Scientist: How does a binder grip a helix where an exposed leucine sits among a lysine, a serine and glutamates? It has to cover a greasy patch while satisfying the polar groups around it. That is the problem on this GNAT family acetyltransferase from Pseudomonadota.

The target sequence: MAEFEVTGSPAADDLTTIGDALSAFNLDDVGPSERRPLAVLIRDTDGNVTGGLSGYTAWGWLFTQLLYIPDKERGKGLAGKILSLAEEEAAARGCRGAWIDTFNPQALRAYQRQGYELFGELPEFPKGRTRTFLRKRLD

The starting nanobody: DVQLQASGGGSVQAGGSLRLSCVASQNIEDFNFTGWYRQVPGSQRERVALILDSYKRYAGSVEGRFTISRDNAKNSIYLQMNNLKPEDSAVYYCRAQGPSGYWGQGTQVTVSS

Backbone model:
């Protein structure tokens, strides 16, 4: 008999239980995710990280979670360079594809120039913007 | 279309050195990175080294022995290979990566025991 609770303040251990159960199910269903972090860091002359890319590879795909180019570095093709380095590392890991989402129109154009193709969108996410989902094969 | 002409392969005894060169048909600064890869028959191509401006990345098996460099004025990418080992024997390919990648025709390196 299932009992339900709706909460906006879940205990961290309860979230871990959900995540571990799903991970165990997926391991049995499709094998290990081989999840690995991946980052391409931009450092200034003092060695401080000022931007870059972060995400992970799992099940043969790179997901770019975060991509930030510092204002003073924009217009210099850094997004393409960072994406190409991340894609090369993902391919070296054996990944077959990469995907990303954005609601920023300039980022959308940058990803399309990098060879990503639109495969989905959600309107008003946030309000006044369309969130786009893009993919690129690496194999 | 980008053409890449690789050269400098050959046969060498273990412990020897070779220098690979690759000339691109367009300005190599226009690419997101350039590099060298190698392939043994029956295996996937693997990264040997890549270069982007001052950033260089090497396969663990060649670090300390191989040096990637480039000469933008000559549209050329180089791989200096020192202390060569039989397991370095492969076809070596240069690569220029923009949104998509371009490959040279490859040059054979053979290292004898």
């Amino acid at each position: 008999m299932a009992e339900f609770e709706v909460t906006g303040s879940p205990a961290a251990d309860d979230l871990t239980t959900i995540g571990d159960a799903l991970s165990a199910f997926n391991l049995d269903d499709v094998g290990p995710s081989e999840r690995r972090p991946l980052a391409v860091l931009i450092r200034d002359t003092d060695g401080n990280v000022t931007g870059g890319l972060s995400g992970y590879t799992a099940w043969g795909w790179l997901f770019t979670q975060l991509l930030y180019i510092p204002d003073k570095e924009r217009g210099k093709g850094l997004a393409g360079k960072i994406l190409s380095l991340a894609e090369e590392e993902a391919a070296a890991r054996g990944c077959r594809g990469a995907w990303i989402d954005t609601f920023n129109p300039q980022a959308l154009r940058a990803y399309q120039r990098q060879g990503y193709e639109l495969f989905g969108e959600l309107p008003e996410f946030p309000k006044g913007r369309t969130r786009t989902f893009l993919r690129k094969r690496l194999d | 279309d980008v053409q890449l002409q690789a050269s400098g392969g050959g046969s060498v005894q273990a412990g020897g050195s070779l220098r690979l060169s690759c000339v691109a048909s367009q300005n190599i600064e226009d690419f997101n990175f350039t590099g060298w890869y190698r392939q043994v028959p029956g295996s996937q191509r693997e990264r040997v080294a890549l270069i982007l401006d001052s950033y260089k990345r090497y396969a663990g098996s060649v670090e300390g022995r191989f040096t990637i460099s480039r000469d933008n004025a000559k549209n050329s990418i180089y791989l200096q290979m020192n202390n060569l080992k039989p397991e370095d024997s492969a076809v070596y390919y240069c690569r220029a990566q923009g949104p998509s990648g371009y490959w040279g025709q490859g040059t054979q390196v053979t290292v004898s025991s």

Colleague: None of these binders has been made or tested, so structures and outcomes alike are predictions. Numbering runs sequentially along each chain and follows no antibody scheme.

In the binder's CDR1, Asn32 lies against target Gly80, Lys81 and Ser84, while Phe33 rests on Ser84 and Glu88. From the framework, Tyr37 hydrogen-bonds to target Glu88, and Arg47 forms salt bridges with Glu88 and Glu89. In CDR2, Leu50 meets target Glu88, Leu52 covers Lys81 and Leu85, Asp53 pairs with Lys81, and Arg57 with Glu89. CDR3 reaches target Ser84, Arg113, Gln114 and Lys136.

Scientist: What happens with Pro99 to Ala, in the binder's CDR3?

Colleague: It is predicted to be damaging. Proline lies against target Arg113 and Gln114, and its backbone hydrogen-bonds to Lys136. Alanine keeps Gln114 and the bond but gives up Arg113. That lost surface, or the ring's rigidity, may matter in this setting. The starting design remains the incumbent, our best so far.

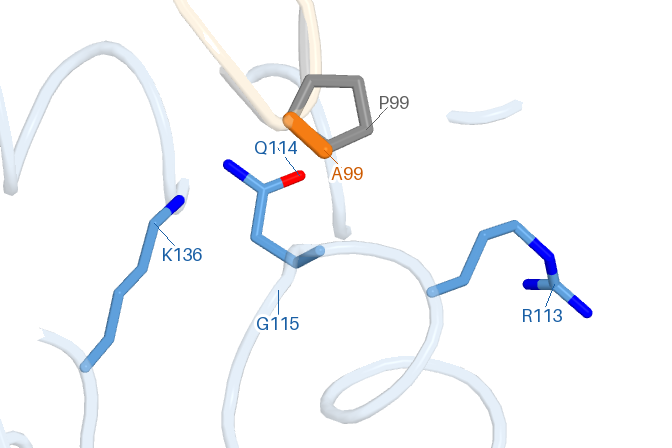
Pro99 to Ala, with the old side chain gray, the new one orange, and target Arg113, Gln114, Gly115 and Lys136 blue. Here and below, any dashes link polar atoms that lie close in one sampled model; the text counts only contacts that most of the models share.

Scientist: And Asn32 to His in CDR1, with Gly98 to Thr in CDR3?

Colleague: The modelled interaction gets stronger, and this mutant becomes the incumbent. Histidine keeps asparagine's packing and its hydrogen bonds to target Ser84 and the Gly80 backbone. Threonine only grazes Ser84, where glycine makes a backbone hydrogen bond, and binder Asp53 loses its salt bridge to Lys81. These contacts don't explain the gain, and neither edit can be credited alone.

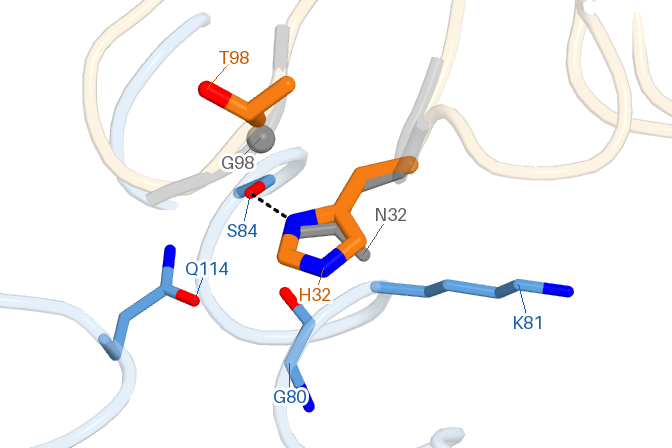
Asn32 to His and Gly98 to Thr, with target Gly80, Lys81, Ser84 and Gln114.

Scientist: What about Tyr55 to Gly in CDR2, with Pro99 to Glu?

Colleague: That is predicted to be severely damaging. In the incumbent, Tyr55 brushes target Leu85 and Pro99 sits against Arg113 and Gln114. The mutant can't be placed reliably, so its contacts are unknown. Adding a glycine and removing a proline could loosen both loops.

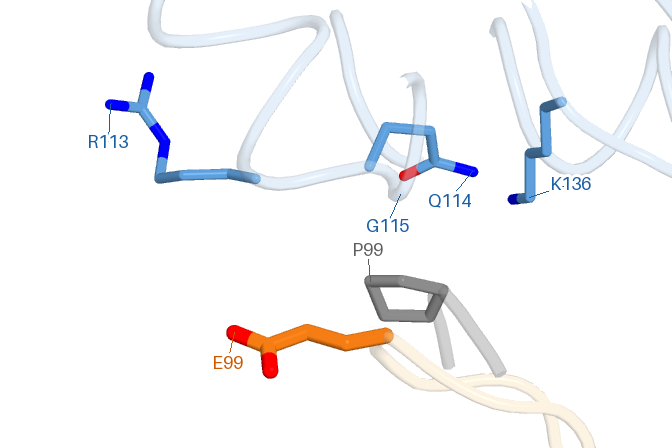
Pro99 to Glu, laid onto the incumbent's pose near target Arg113, Gln114 and Lys136.

Scientist: Suppose His32 goes back to Asn, alongside Ser54 to Thr in CDR2?

Colleague: The modelled interaction gets weaker. Asparagine retains the hydrogen bonds but no longer packs against target Gly80, and neither residue at binder position 54 holds a contact. Histidine's ring may cover that glycine better, though the second edit prevents a firm assignment. His32 stays.

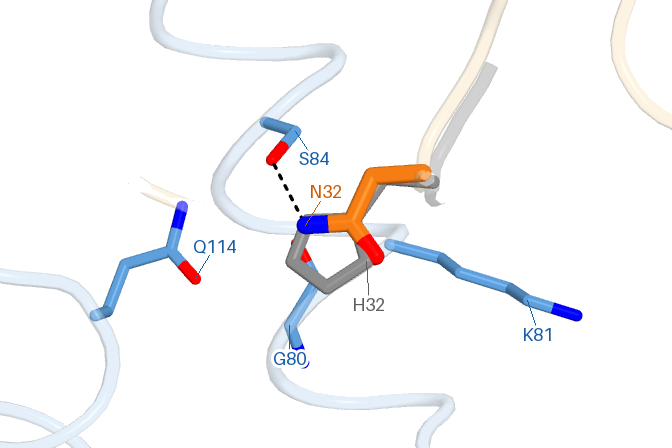
His32 to Asn, beside target Gly80, Lys81 and Ser84.

Scientist: Within CDR3, how do Arg95 to Lys and Thr98 to Asn fare?

Colleague: Together they make the modelled interaction much weaker. Lysine turns arginine's glancing contact with target Glu88 into a salt bridge, but Asn98 loses touch with Ser84. Binder Leu50 also leaves Glu88, and Pro99 loses its backbone bond to target Lys136. The new charge pair apparently can't repay those losses.

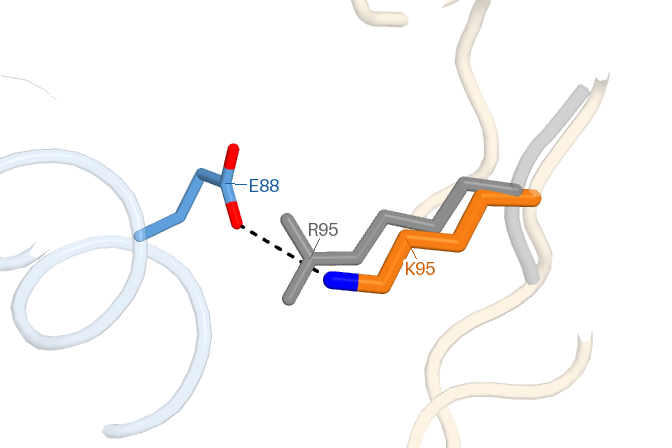
Arg95 to Lys, with target Glu88.

Scientist: What does Pro99 to Ala do now that His32 and Thr98 are present?

Colleague: Here it is predicted to be advantageous, and Ala99 joins the incumbent. As before, alanine gives up target Arg113 while keeping Gln114 and Lys136. This time binder Thr98 gains a backbone hydrogen bond to target Ser84, although binder Phe33 loses a contact with Leu85. Removing the ring may let the neighbouring threonine settle. An edit's value can depend on the sequence around it.

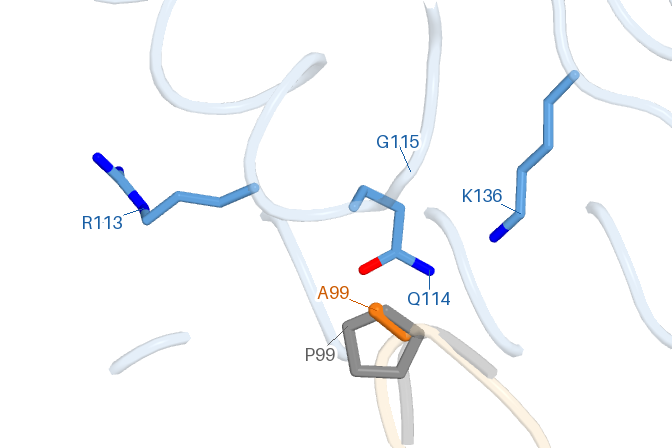
Pro99 to Ala, with target Arg113, Gln114, Gly115 and Lys136.

Scientist: In CDR2, what comes of Leu50 to Tyr with Arg57 to His?

Colleague: The pair is predicted to be very damaging, and no dependable binding pose emerges. Leu50 normally lies on target Glu88, and Arg57 pairs with Glu89. Tyrosine may be too bulky, while histidine, shorter and mostly neutral, is probably a poor substitute for arginine.

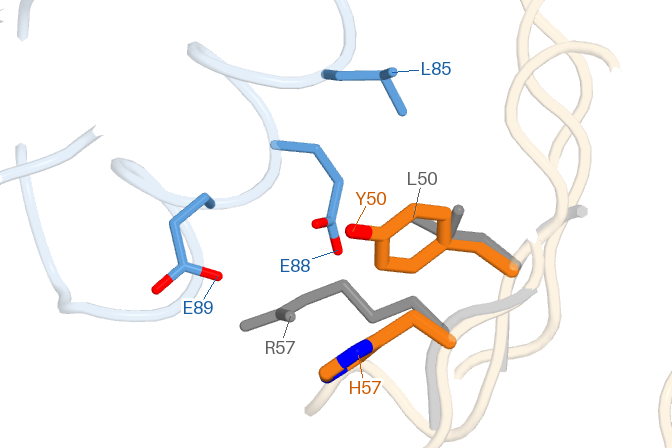
Leu50 to Tyr and Arg57 to His, laid onto the incumbent's pose by target Leu85, Glu88 and Glu89.

Scientist: And Leu50 to Lys with Thr98 to Leu?

Colleague: The modelled interaction gets far weaker. The incumbent uses these positions to pack against target Glu88 and bond to Ser84, but the mutant's placement is too uncertain for comparison. Lysine beside glutamate sounds attractive, yet stripping water from a charge is costly. Leucine might also crowd CDR3.

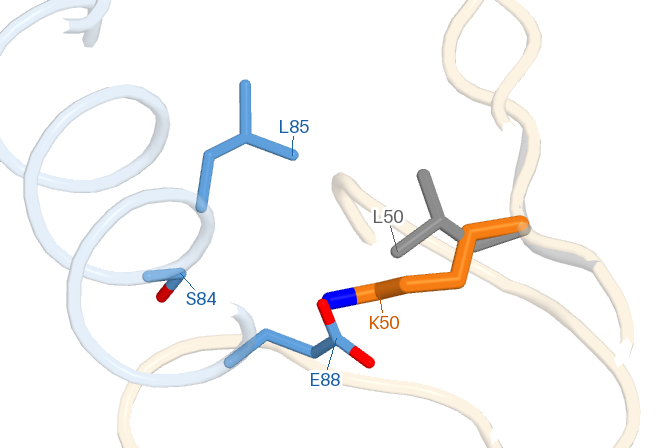
Leu50 to Lys, laid onto the incumbent's pose with target Ser84, Leu85 and Glu88.

Scientist: What about Ser54 to Asp alone?

Colleague: It is predicted to be damaging. Neither side chain stays in contact with the target, so contacts offer no explanation. An effect on CDR2's shape is possible. Ser54 is kept.

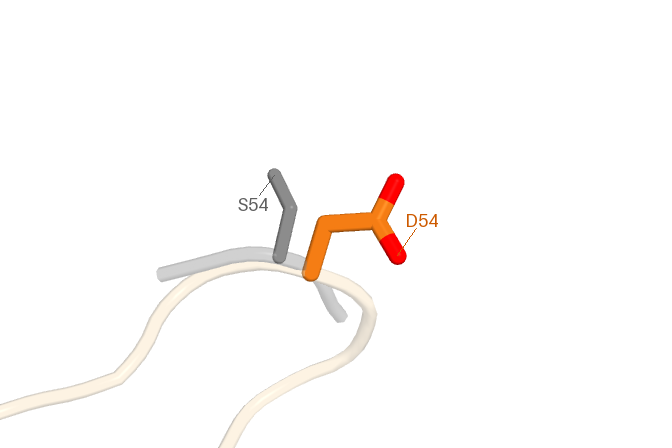
Ser54 to Asp, with no target residue near enough to draw.

Scientist: How does Leu50 to Lys do when paired with Gln97 to Asn in CDR3?

Colleague: This mutant is predicted to be highly damaging, and it has no trustworthy pose. In the incumbent, Gln97 only skims target Ser84, whereas Leu50 rests against Glu88. Every mutant replacing Leu50 has now lost a clear pose, which suggests leucine suits that spot, though each carries another edit.

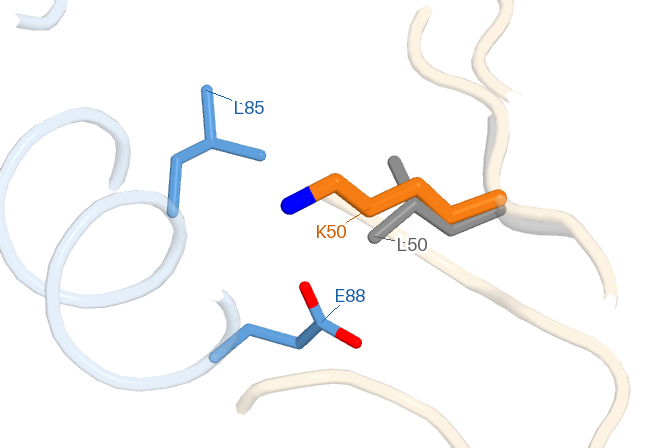
Leu50 to Lys, laid onto the incumbent's pose beside target Leu85 and Glu88.

Scientist: What follows from Thr98 to Val by itself?

Colleague: The modelled interaction gets much weaker. The backbone bond to target Ser84 survives, so the contacts don't account for it. Valine has nearly threonine's shape, with a methyl replacing the hydroxyl. I would infer that the hydroxyl helps the loop's conformation or its hydration.

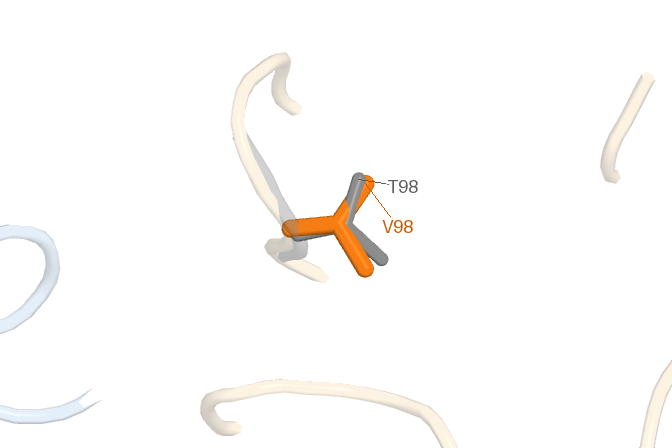
Thr98 to Val, with no target residue within drawing range.

Scientist: And next door, Ala99 to Asp?

Colleague: That edit is predicted to be strongly damaging. Aspartate merely brushes target Arg113 and Gln114, losing alanine's packing and its backbone bond to Lys136. Binder Thr98 loses its bond to Ser84 too, although Phe33 regains target Leu85. Despite the positive residues nearby, a carboxylate seems to unseat the loop.

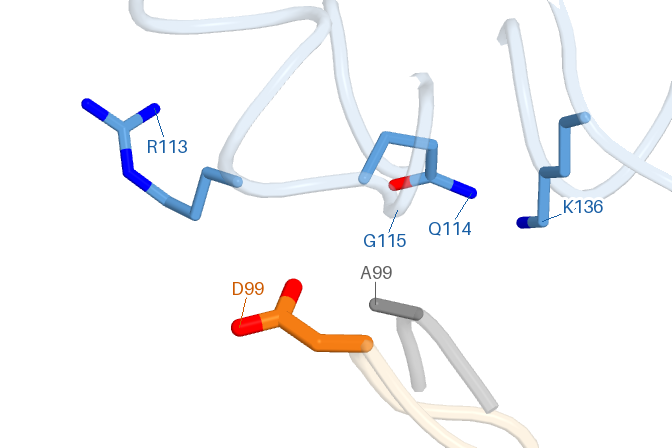
Ala99 to Asp, with target Arg113, Gln114 and Lys136.

Scientist: What about Arg57 to Ser with Thr98 to Gln?

Colleague: The modelled interaction becomes far weaker. Glutamine keeps the backbone bond to target Ser84, but serine drops the salt bridge to Glu89. At target Glu88, binder Arg95 gains a salt bridge while Arg47 loses its own and Leu50 comes away. Poorer engagement of the glutamates is a plausible cause, though losing threonine may contribute.

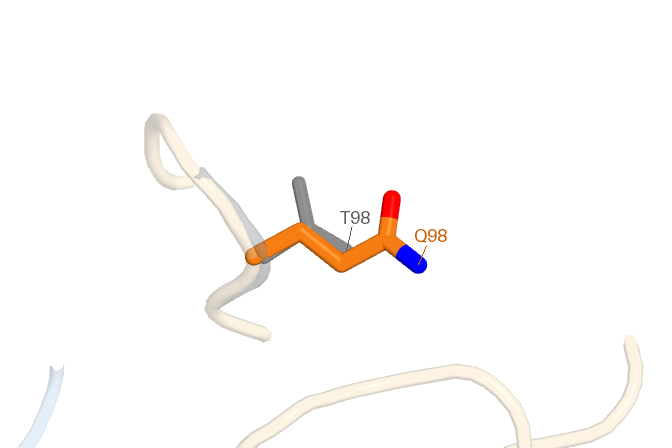
Thr98 to Gln, with no target residue close enough to show.

Scientist: And Leu52 to Ser with Arg57 to Ser, both in CDR2?

Colleague: They are predicted to be heavily damaging. Neither serine holds the target, so Leu52's cover of Lys81 and Leu85 goes, along with Arg57's bridge to Glu89. Binder Phe33 and Tyr55 pick up Leu85, and Arg95 replaces Arg47 in pairing with target Glu88, without rescuing the mutant. Serine is probably too short for these jobs.

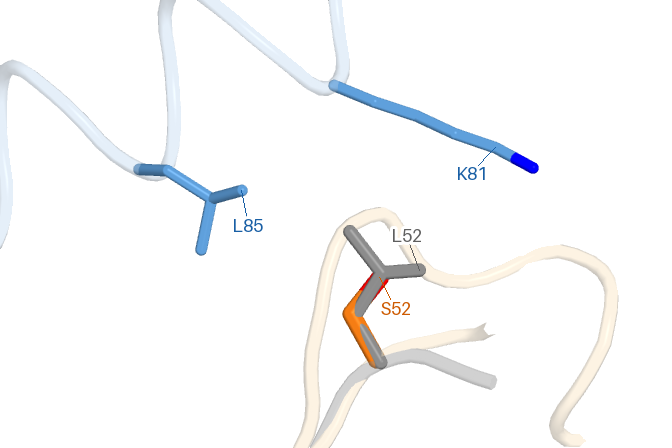
Leu52 to Ser, with target Lys81 and Leu85.

Scientist: What happens with Leu52 to Met, plus Gly101 to Ser in CDR3?

Colleague: The modelled interaction gets stronger, so both edits enter the incumbent. Methionine covers target Lys81 and Leu85 as leucine does, and binder Phe33 regains Leu85. Position 101 has no lasting contact either way. Flexible methionine may fit better over the leucine and lysine's hydrocarbon stem, but its effect isn't separated from that of Ser101.

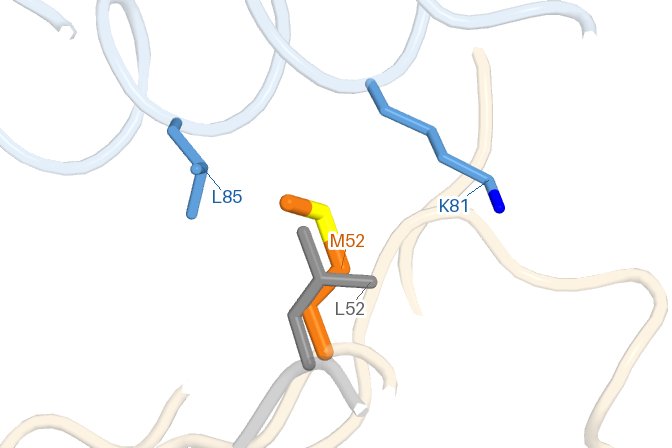
Leu52 to Met, with target Lys81 and Leu85.

Scientist: Which design comes out best overall?

Colleague: This incumbent, carrying His32, Met52, Thr98, Ala99 and Ser101. Its modelled interaction is much stronger than the starting design's, and its interface is predicted with confidence.

Its sequence: DVQLQASGGGSVQAGGSLRLSCVASQNIEDFHFTGWYRQVPGSQRERVALIMDSYKRYAGSVEGRFTISRDNAKNSIYLQMNNLKPEDSAVYYCRAQTASSYWGQGTQVTVSS

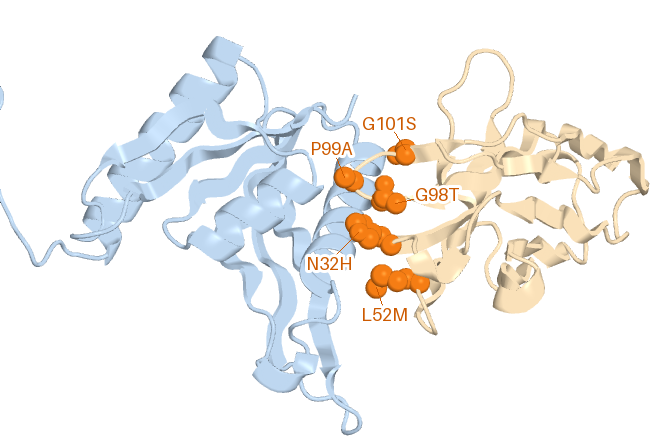
The final complex, with the target pale blue, the binder pale orange, and side chains that differ from the start as orange spheres.

Scientist: So what does this target want from a binder?

Colleague: The predictions favor nonpolar cover bordered by matching charges. Binder Phe33, Leu50, Met52 and Tyr55 gather on target Leu85. Arg47 and Arg57 supply long, positive side chains for the target's Glu88 and Glu89 patch, Tyr37 hydrogen-bonds to Glu88, and Asp53 again pairs with target Lys81. Binder position 32 suits a polar ring that both packs and hydrogen-bonds at target Gly80 and Ser84. In CDR3, threonine followed by alanine is favored, with their backbones bonding to target Ser84 and Lys136.

The predictions argue against valine at binder position 98 and aspartate at 54 or 99. Less certainly, because those edits come in pairs, they discourage bulk or charge at 50 and short side chains at 52 and 57. They also warn against gaining a salt bridge at the expense of existing packing and backbone bonds.